The target was a DUF3037 domain-containing protein from Burkholderiales.

Target sequence: MTALPESSLRYDYAIVRVVPRVERGEFMNVGVIVLCGPANFLACSFEYNRDRLRALDPQLDMDMLDNSLNAFRSACVKGDNSNSRSLRNVFDFLVATRSAVLQVSPVHSGFSRQIDTVVESLMARFVRLP

Starting antibody Fv, with heavy (HC) and light (LC) chains each numbered sequentially: VH: EVQLQQSGPELVKPGASVKVSCKASGYDITDYFMYWVKQSHGKSLEWIGYIFLKRGRISYNQKFKGKATLTVDKSSSTAFMHLNSLTSEDSAVYYCARNSERDPLAMEYWGQGTSVTVSS VL: DIVLTQSPASLAVSLGQRATISCKASQSVSDEIFTDLNWYQQKPGQPPKLLIYAASDRASAIPARFSGSGSGTDFTLNIHPVQEEDAATYYCQQAFFPPSTFGGGTKLEIK

The two are predicted to dock like this:
Amino acid sequence: MTALPESSLRYDYAIVRVVPRVERGEFMNVGVIVLCGPANFLACSFEYNRDRLRALDPQLDMDMLDNSLNAFRSACVKGDNSNSRSLRNVFDFLVATRSAVLQVSPVHSGFSRQIDTVVESLMARFVRLP
Amino acid sequence: EVQLQQSGPELVKPGASVKVSCKASGYDITDYFMYWVKQSHGKSLEWIGYIFLKRGRISYNQKFKGKATLTVDKSSSTAFMHLNSLTSEDSAVYYCARNSERDPLAMEYWGQGTSVTVSS
Amino acid sequence: DIVLTQSPASLAVSLGQRATISCKASQSVSDEIFTDLNWYQQKPGQPPKLLIYAASDRASAIPARFSGSGSGTDFTLNIHPVQEEDAATYYCQQAFFPPSTFGGGTKLEIK
């Protein structure tokens, strides 16, 4: 069952970043997370190229990265099966994530898209190479 | 190469049902939105809905709820649209379409169309 | 549902000249991030072909003579210079508000 948004539904989103060394301030976008409470929608998606990440930092712990992303995805999937109050709490927890290799961008908002498409739209715009 | 091959023309009587197929090749059918679009003779296009298996999402234009049912058979890489209780208003060409790599809301790859004619 | 009004309903343009097609939405189909207005070309007996997405971005392999512009409610498709193979019907589509809707079409003929 797909919940189509009413006109003017607001969604919140953030970009998930790999930051190999915080002190250098270098990062690569690897995913997004989206919340739309009124549509009972919480979802995330990740995509990255290992060769690009190694070029950014040859010493990057790829196993730690994979584990961190899997944990992030698992928490998002479990949250998606709950009510909207729970979805907000899961989103807020995930966007506060700071680990050895992951950070999340500031939260932004958008409006009135077919909510099922927003994750893929944000991935196309901010994560995938053109 | 991405291709969408639809089933052949249908001539059916009022009250009958029809199932239009759309076989996808050149990509994993679960990773993209599959849209369905109606075009009545001499008229513009009407958006019916979509199915997106990656997240288990199906969406319908309210106008087509109860009329159209969208499914996908993953093993055969084939999408289906079932139309029930057909009337002359349902006579049209029906298209399946897959989204663009750059924009999930843009329909870049289209099937050839399936003509459905409802007559007495 | 969002109504898209295309104008003109038909036009005839000389080879090499400019064709300008308008699409007006009953309410804004854009925000600060996305503008979800697409353009399609359709020739008789063929499915639609995506020309422009996001108001102004050309789809893969679409020649530069096709350009789109606009935001909010007012959108334009320009074809310059018009060539023989451009004779077709053109449709705009909004995908910002479900259900997605299409304009009534504009038939382009080459004089």

All structures and binding effects were predictions drawn from computer-built interfaces, not measurements.

## Candidate 1: HC R55S/LC P98D

HC Arg55, in CDR-H2, only grazed target Ala43, while LC Pro98, in CDR-L3, rested against target Gln114. Compared with the starting design, the first parent, the predicted outcome for R55S/P98D was a large loss. No reliable bound structure emerged, so contacts could not explain the result, and neither mutation could be blamed alone.

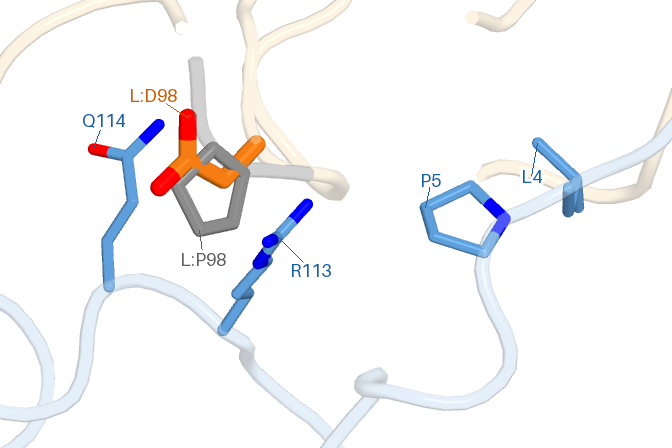
LC P98D with target Leu4, Pro5, Arg113 and Gln114; the old side chain is gray, the new one orange and target residues blue. Each close-up shows one of several predicted models, with close polar atoms joined by dashes; a bond that most other predictions lack is treated as absent in the text.

## Candidate 2: HC F33N/LC F96H

HC Phe33, in CDR-H1, lay against target Asp116 and Thr117, and LC Phe96, in CDR-L3, against target Phe111 and Ser112. F33N/F96H was predicted to be a major setback. The antibody could not be placed with confidence. Exchanging two phenyl rings for more polar groups may have cost nonpolar packing at either site or both.

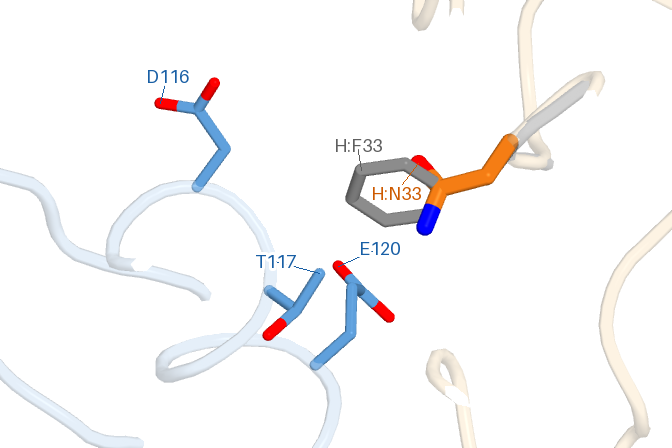
HC F33N, laid onto the parent's pose, with target Asp116, Thr117 and Glu120.

## Candidate 3: HC E101Y/LC P98S

HC Glu101, in CDR-H3, scarcely reached target Ala124, and LC Pro98 touched target Gln114. With E101Y/P98S, the antibody was expected to bind more tightly, and it became the parent.

HC Tyr101 hydrogen-bonded to target Glu47 and packed against both Glu47 and Arg128. LC Ser98 kept the contact with target Gln114, which gained a hydrogen bond from the LC Ala95 backbone but lost contact with HC Trp47. Tyrosine plausibly suited its site by offering a ring to the arginine and a hydroxyl to a carboxylate that glutamate would repel. Its contribution was not separated from the serine's.

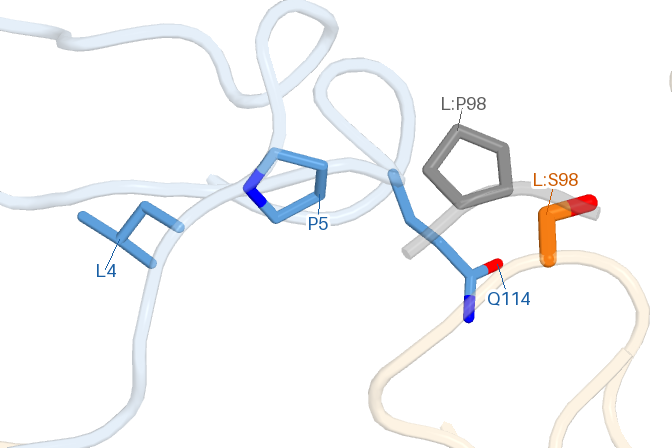
LC P98S with target Leu4, Pro5 and Gln114.

## Candidate 4: HC K54Y/LC F97Q

HC Lys54, in CDR-H2, formed a salt bridge with target Glu120 but sat near the like charge of target Arg128. LC Phe97, in CDR-L3, touched target Arg113 and made a backbone hydrogen bond to target Gln114. The prediction for K54Y/F97Q: a far poorer binder than the parent. Losing the salt bridge or the ring may have mattered, but without a dependable pose the cause stayed open.

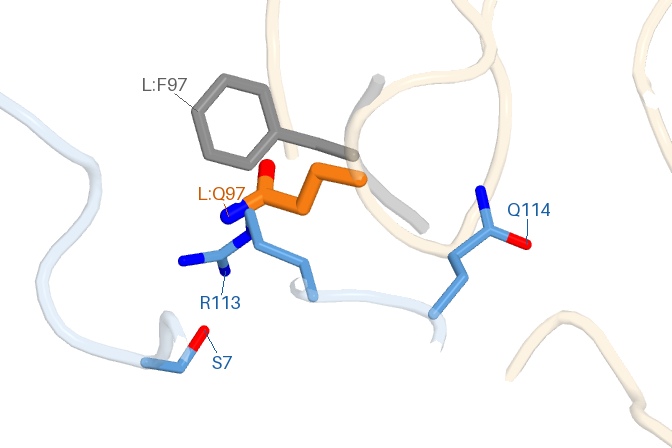
LC F97Q with target Ser7, Arg113 and Gln114.

## Candidate 5: LC F34R

LC Phe34, in CDR-L1, sat against Ser121, Leu122 and Arg125 on a target helix. Once F34R was introduced, the target was predicted to find the antibody a much looser partner. No convincing complex was obtained. Arginine probably gave up aromatic packing while bringing a positive charge close to target Arg125.

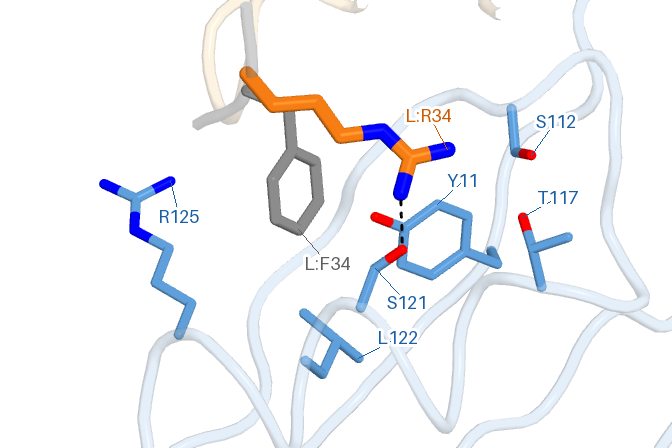
LC F34R with target Tyr11, Ser112, Thr117, Ser121, Leu122 and Arg125.

## Candidate 6: HC R102K

HC Arg102, in CDR-H3, hydrogen-bonded to the backbone of target Leu129 and Pro130 and leaned on that proline. When modelled, R102K appeared to leave binding about the same, and the parent was retained. HC Lys102 kept both interactions with target Pro130, suggesting that the bond to target Leu129 was dispensable.

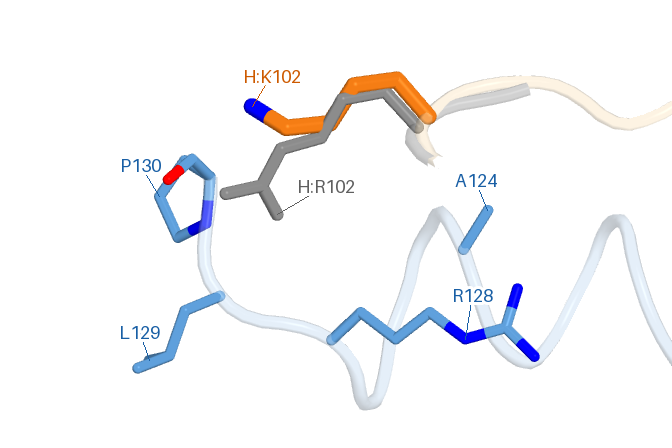
HC R102K with target Ala124, Arg128, Leu129 and Pro130.

## Candidate 7: LC E32G/A95V

LC Glu32, in CDR-L1, had no consistent target contact, while LC Ala95, in CDR-L3, hydrogen-bonded through its backbone to target Gln114. Relative to the parent, the computed outcome for E32G/A95V was a loss.

LC Val95 kept that bond, and LC Gly32 still lacked a steady partner. Nearby LC residues gained contacts, but HC Tyr101 and HC Arg102 lost hydrogen bonds. A more flexible glycine or a bulkier valine may have shifted the antibody at the expense of CDR-H3.

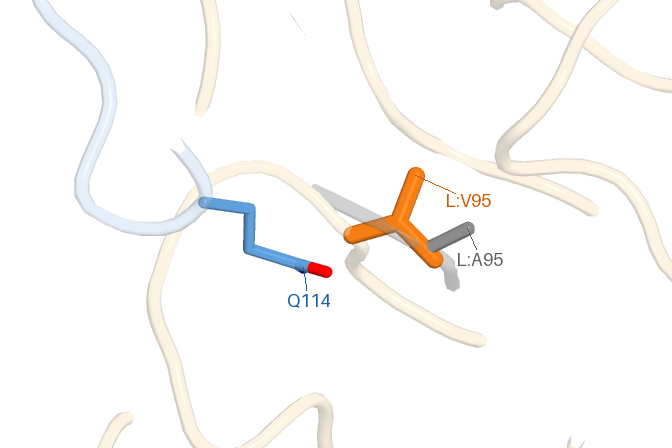
LC A95V with target Gln114.

## Candidate 8: LC F97L/S98P

LC Phe97 packed against target Arg113 and bonded through its backbone to target Gln114, which LC Ser98 also touched. F97L/S98P, which restored the original proline, was predicted to be a setback. Both new residues touched target Arg113, and LC Pro98 also met target Gln114, but the backbone hydrogen bond disappeared. Proline may have constrained the loop unfavorably, although removing the ring could also have contributed.

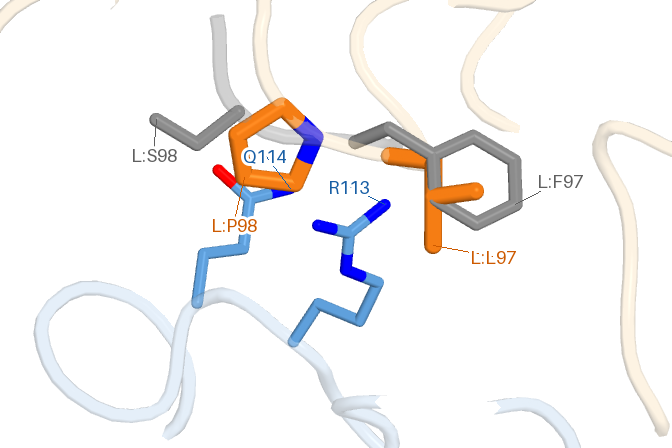
LC F97L/S98P with target Arg113 and Gln114.

## Candidate 9: HC P104S

HC Pro104, in CDR-H3, nestled against the target helix at Glu120 and Ser121. With P104S, the antibody was expected to bind far less tightly.

HC Ser104 still touched target Glu120 and hydrogen-bonded to target Ser121, while HC Arg102 lost its bond to target Leu129. These small changes hardly explained so large an effect. Proline's ring probably supplied a rigidity and fit that a new hydrogen bond could not replace.

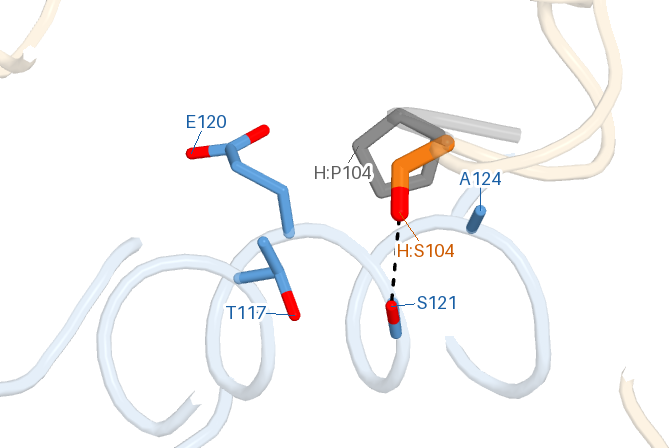
HC P104S with target Thr117, Glu120, Ser121 and Ala124.

## Candidate 10: HC R102H/LC S28I

HC Arg102 engaged target Leu129 and Pro130, whereas LC Ser28, in CDR-L1, made no lasting contact. The prediction for R102H/S28I: roughly on par with the parent, which was kept.

HC His102 lost the hydrogen bonds but still packed against target Pro130. LC Ile28 found no steady partner, and LC Asp31 gained a bond to the backbone of target Phe111. Unless that gain masked a loss, packing seemed to matter more than hydrogen bonding at HC position 102.

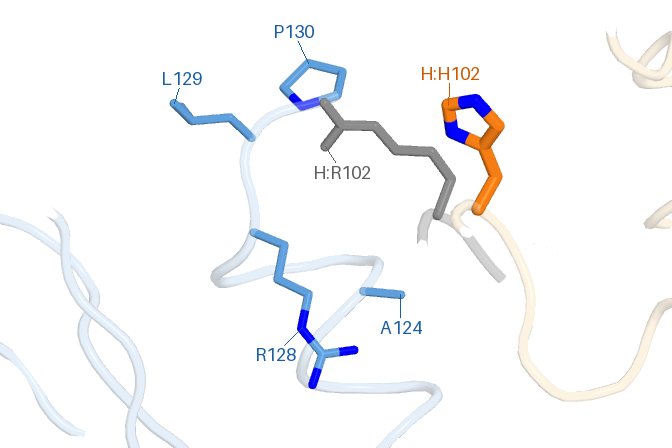
HC R102H with target Ala124, Arg128, Leu129 and Pro130.

## Candidate 11: HC R102T/LC S98I

HC Arg102 reached target Leu129 and Pro130, and LC Ser98 touched target Gln114. With R102T/S98I built in, the target was predicted to find the antibody a looser partner.

HC Thr102 merely brushed target Ala124, while LC Ile98 added packing and a backbone hydrogen bond to target Arg113. Unlike lysine and histidine, threonine was perhaps too short to reach target Pro130, though a cost from the isoleucine could not be excluded.

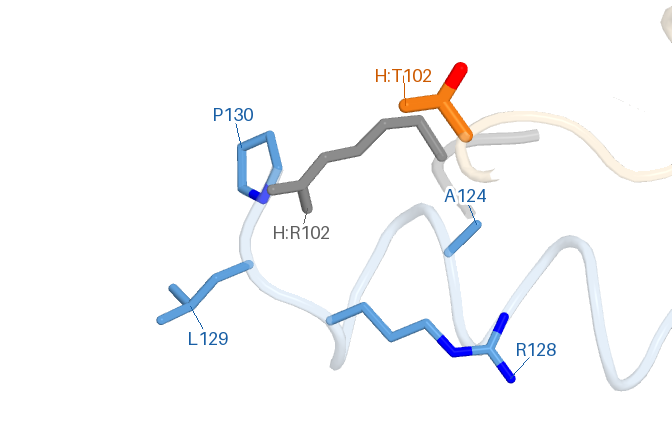
HC R102T with target Ala124, Arg128, Leu129 and Pro130.

## Candidate 12: HC R57F

HC Arg57, in CDR-H2, lay against target Asp116 and formed a salt bridge with it. When modelled, R57F appeared to enhance binding, and this candidate became the parent.

HC Phe57 still touched target Asp116 and now also reached target Phe41, while HC Arg55 lost contact with target Val119. Burying two rings together probably outweighed the salt bridge, since charged groups pay a price for leaving water.

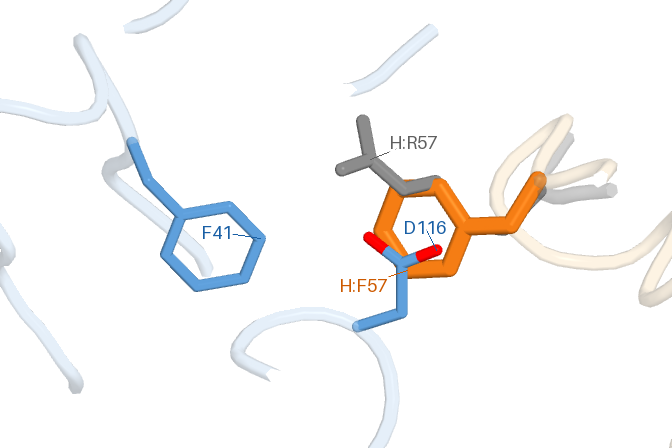
HC R57F with target Phe41 and Asp116.

## Candidate 13: HC R55M

In this parent, HC Arg55 hydrogen-bonded to the backbone of Cys44 in a target strand. The computed outcome for R55M was a wash, and it was not carried forward. HC Met55 packed against target Val119 instead, apparently trading a polar contact for a nonpolar one of similar worth.

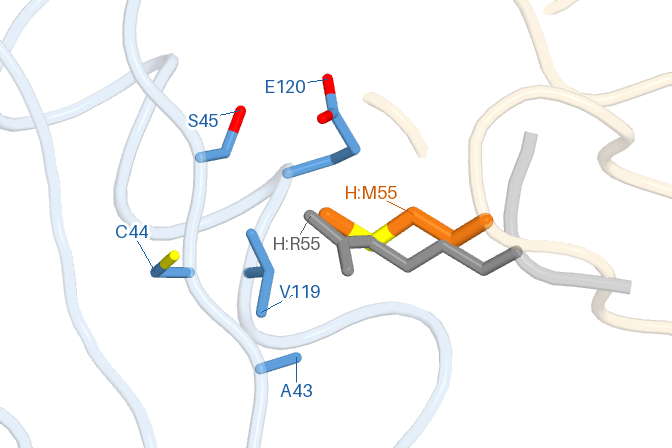
HC R55M with target Ala43, Cys44, Ser45, Val119 and Glu120.

## Candidate 14: HC L105N/LC F97S

HC Leu105, in CDR-H3, rested on target Thr117, and LC Phe97 on target Arg113. L105N/F97S was predicted to be an improvement and became the parent.

HC Asn105 and LC Ser97 each kept the same partner and added a hydrogen bond to it. Elsewhere, HC Arg55 regained target Val119 and formed a salt bridge with target Glu120, and HC Pro104 touched target Thr117, although LC Ser98 lost target Gln114. Polar side chains plausibly matched these polar partners better, but neither mutation was tested alone.

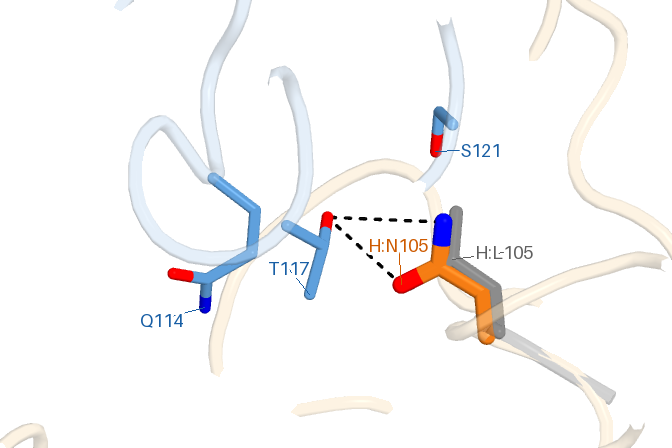
HC L105N with target Gln114, Thr117 and Ser121.

## Candidate 15: LC S97D

LC Ser97 touched and hydrogen-bonded to target Arg113. With S97D, the antibody was expected to bind about as tightly, so the parent stayed. LC Asp97 kept the packing and formed a salt bridge with that arginine. The cost of stripping water from a carboxylate may have cancelled the added attraction.

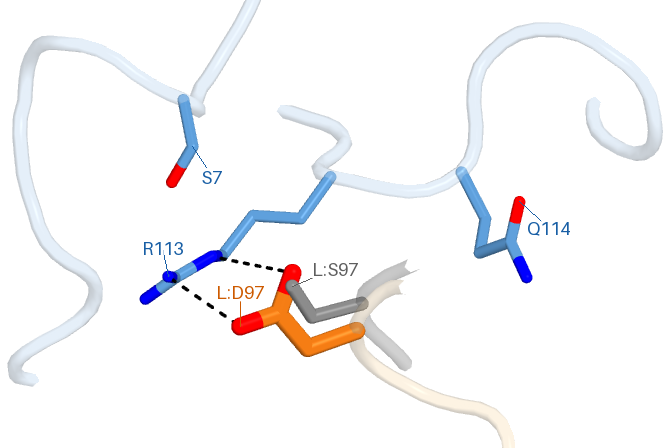
LC S97D with target Ser7, Arg113 and Gln114.

## The final design and what the predictions favored

Candidate 14 was the best overall and was predicted to bind far better than the start. It carried HC R57F/E101Y/L105N and LC F97S/P98S.

Final sequence: VH: EVQLQQSGPELVKPGASVKVSCKASGYDITDYFMYWVKQSHGKSLEWIGYIFLKRGFISYNQKFKGKATLTVDKSSSTAFMHLNSLTSEDSAVYYCARNSYRDPNAMEYWGQGTSVTVSS VL: DIVLTQSPASLAVSLGQRATISCKASQSVSDEIFTDLNWYQQKPGQPPKLLIYAASDRASAIPARFSGSGSGTDFTLNIHPVQEEDAATYYCQQAFSSPSTFGGGTKLEIK

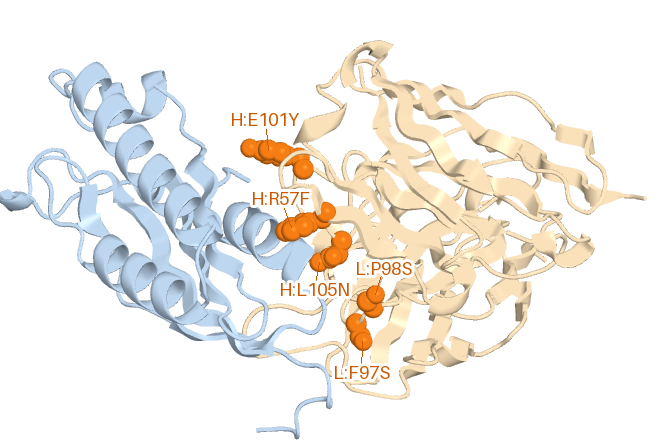
The final complex, with the target pale blue, the binder pale orange and side chains that differ from the start as orange spheres.

The predictions favored rings against the target's helical face from Asp116 to Arg125. Single mutations supported this most clearly for the rigid HC Pro104 and the aromatic LC Phe34 and HC Phe57, the last of which also reached target Phe41.

Paired mutations gave less certain support to hydrogen-bonding side chains facing polar partners: HC Tyr101 at target Glu47 and Arg128, HC Asn105 at target Thr117, and LC Ser97 at target Arg113, with a small LC Ser98 alongside. Aspartate served about equally at LC 97, as did methionine for arginine at HC 55. HC 102 accepted arginine, lysine or histidine, all of which reached target Pro130.

The predictions argued against arginine at LC 34 and serine at HC 104 and, more tentatively, against polar replacements for HC Phe33 and LC Phe96 or a short side chain at HC 102. A new hydrogen bond or salt bridge was not enough in itself to improve predicted binding.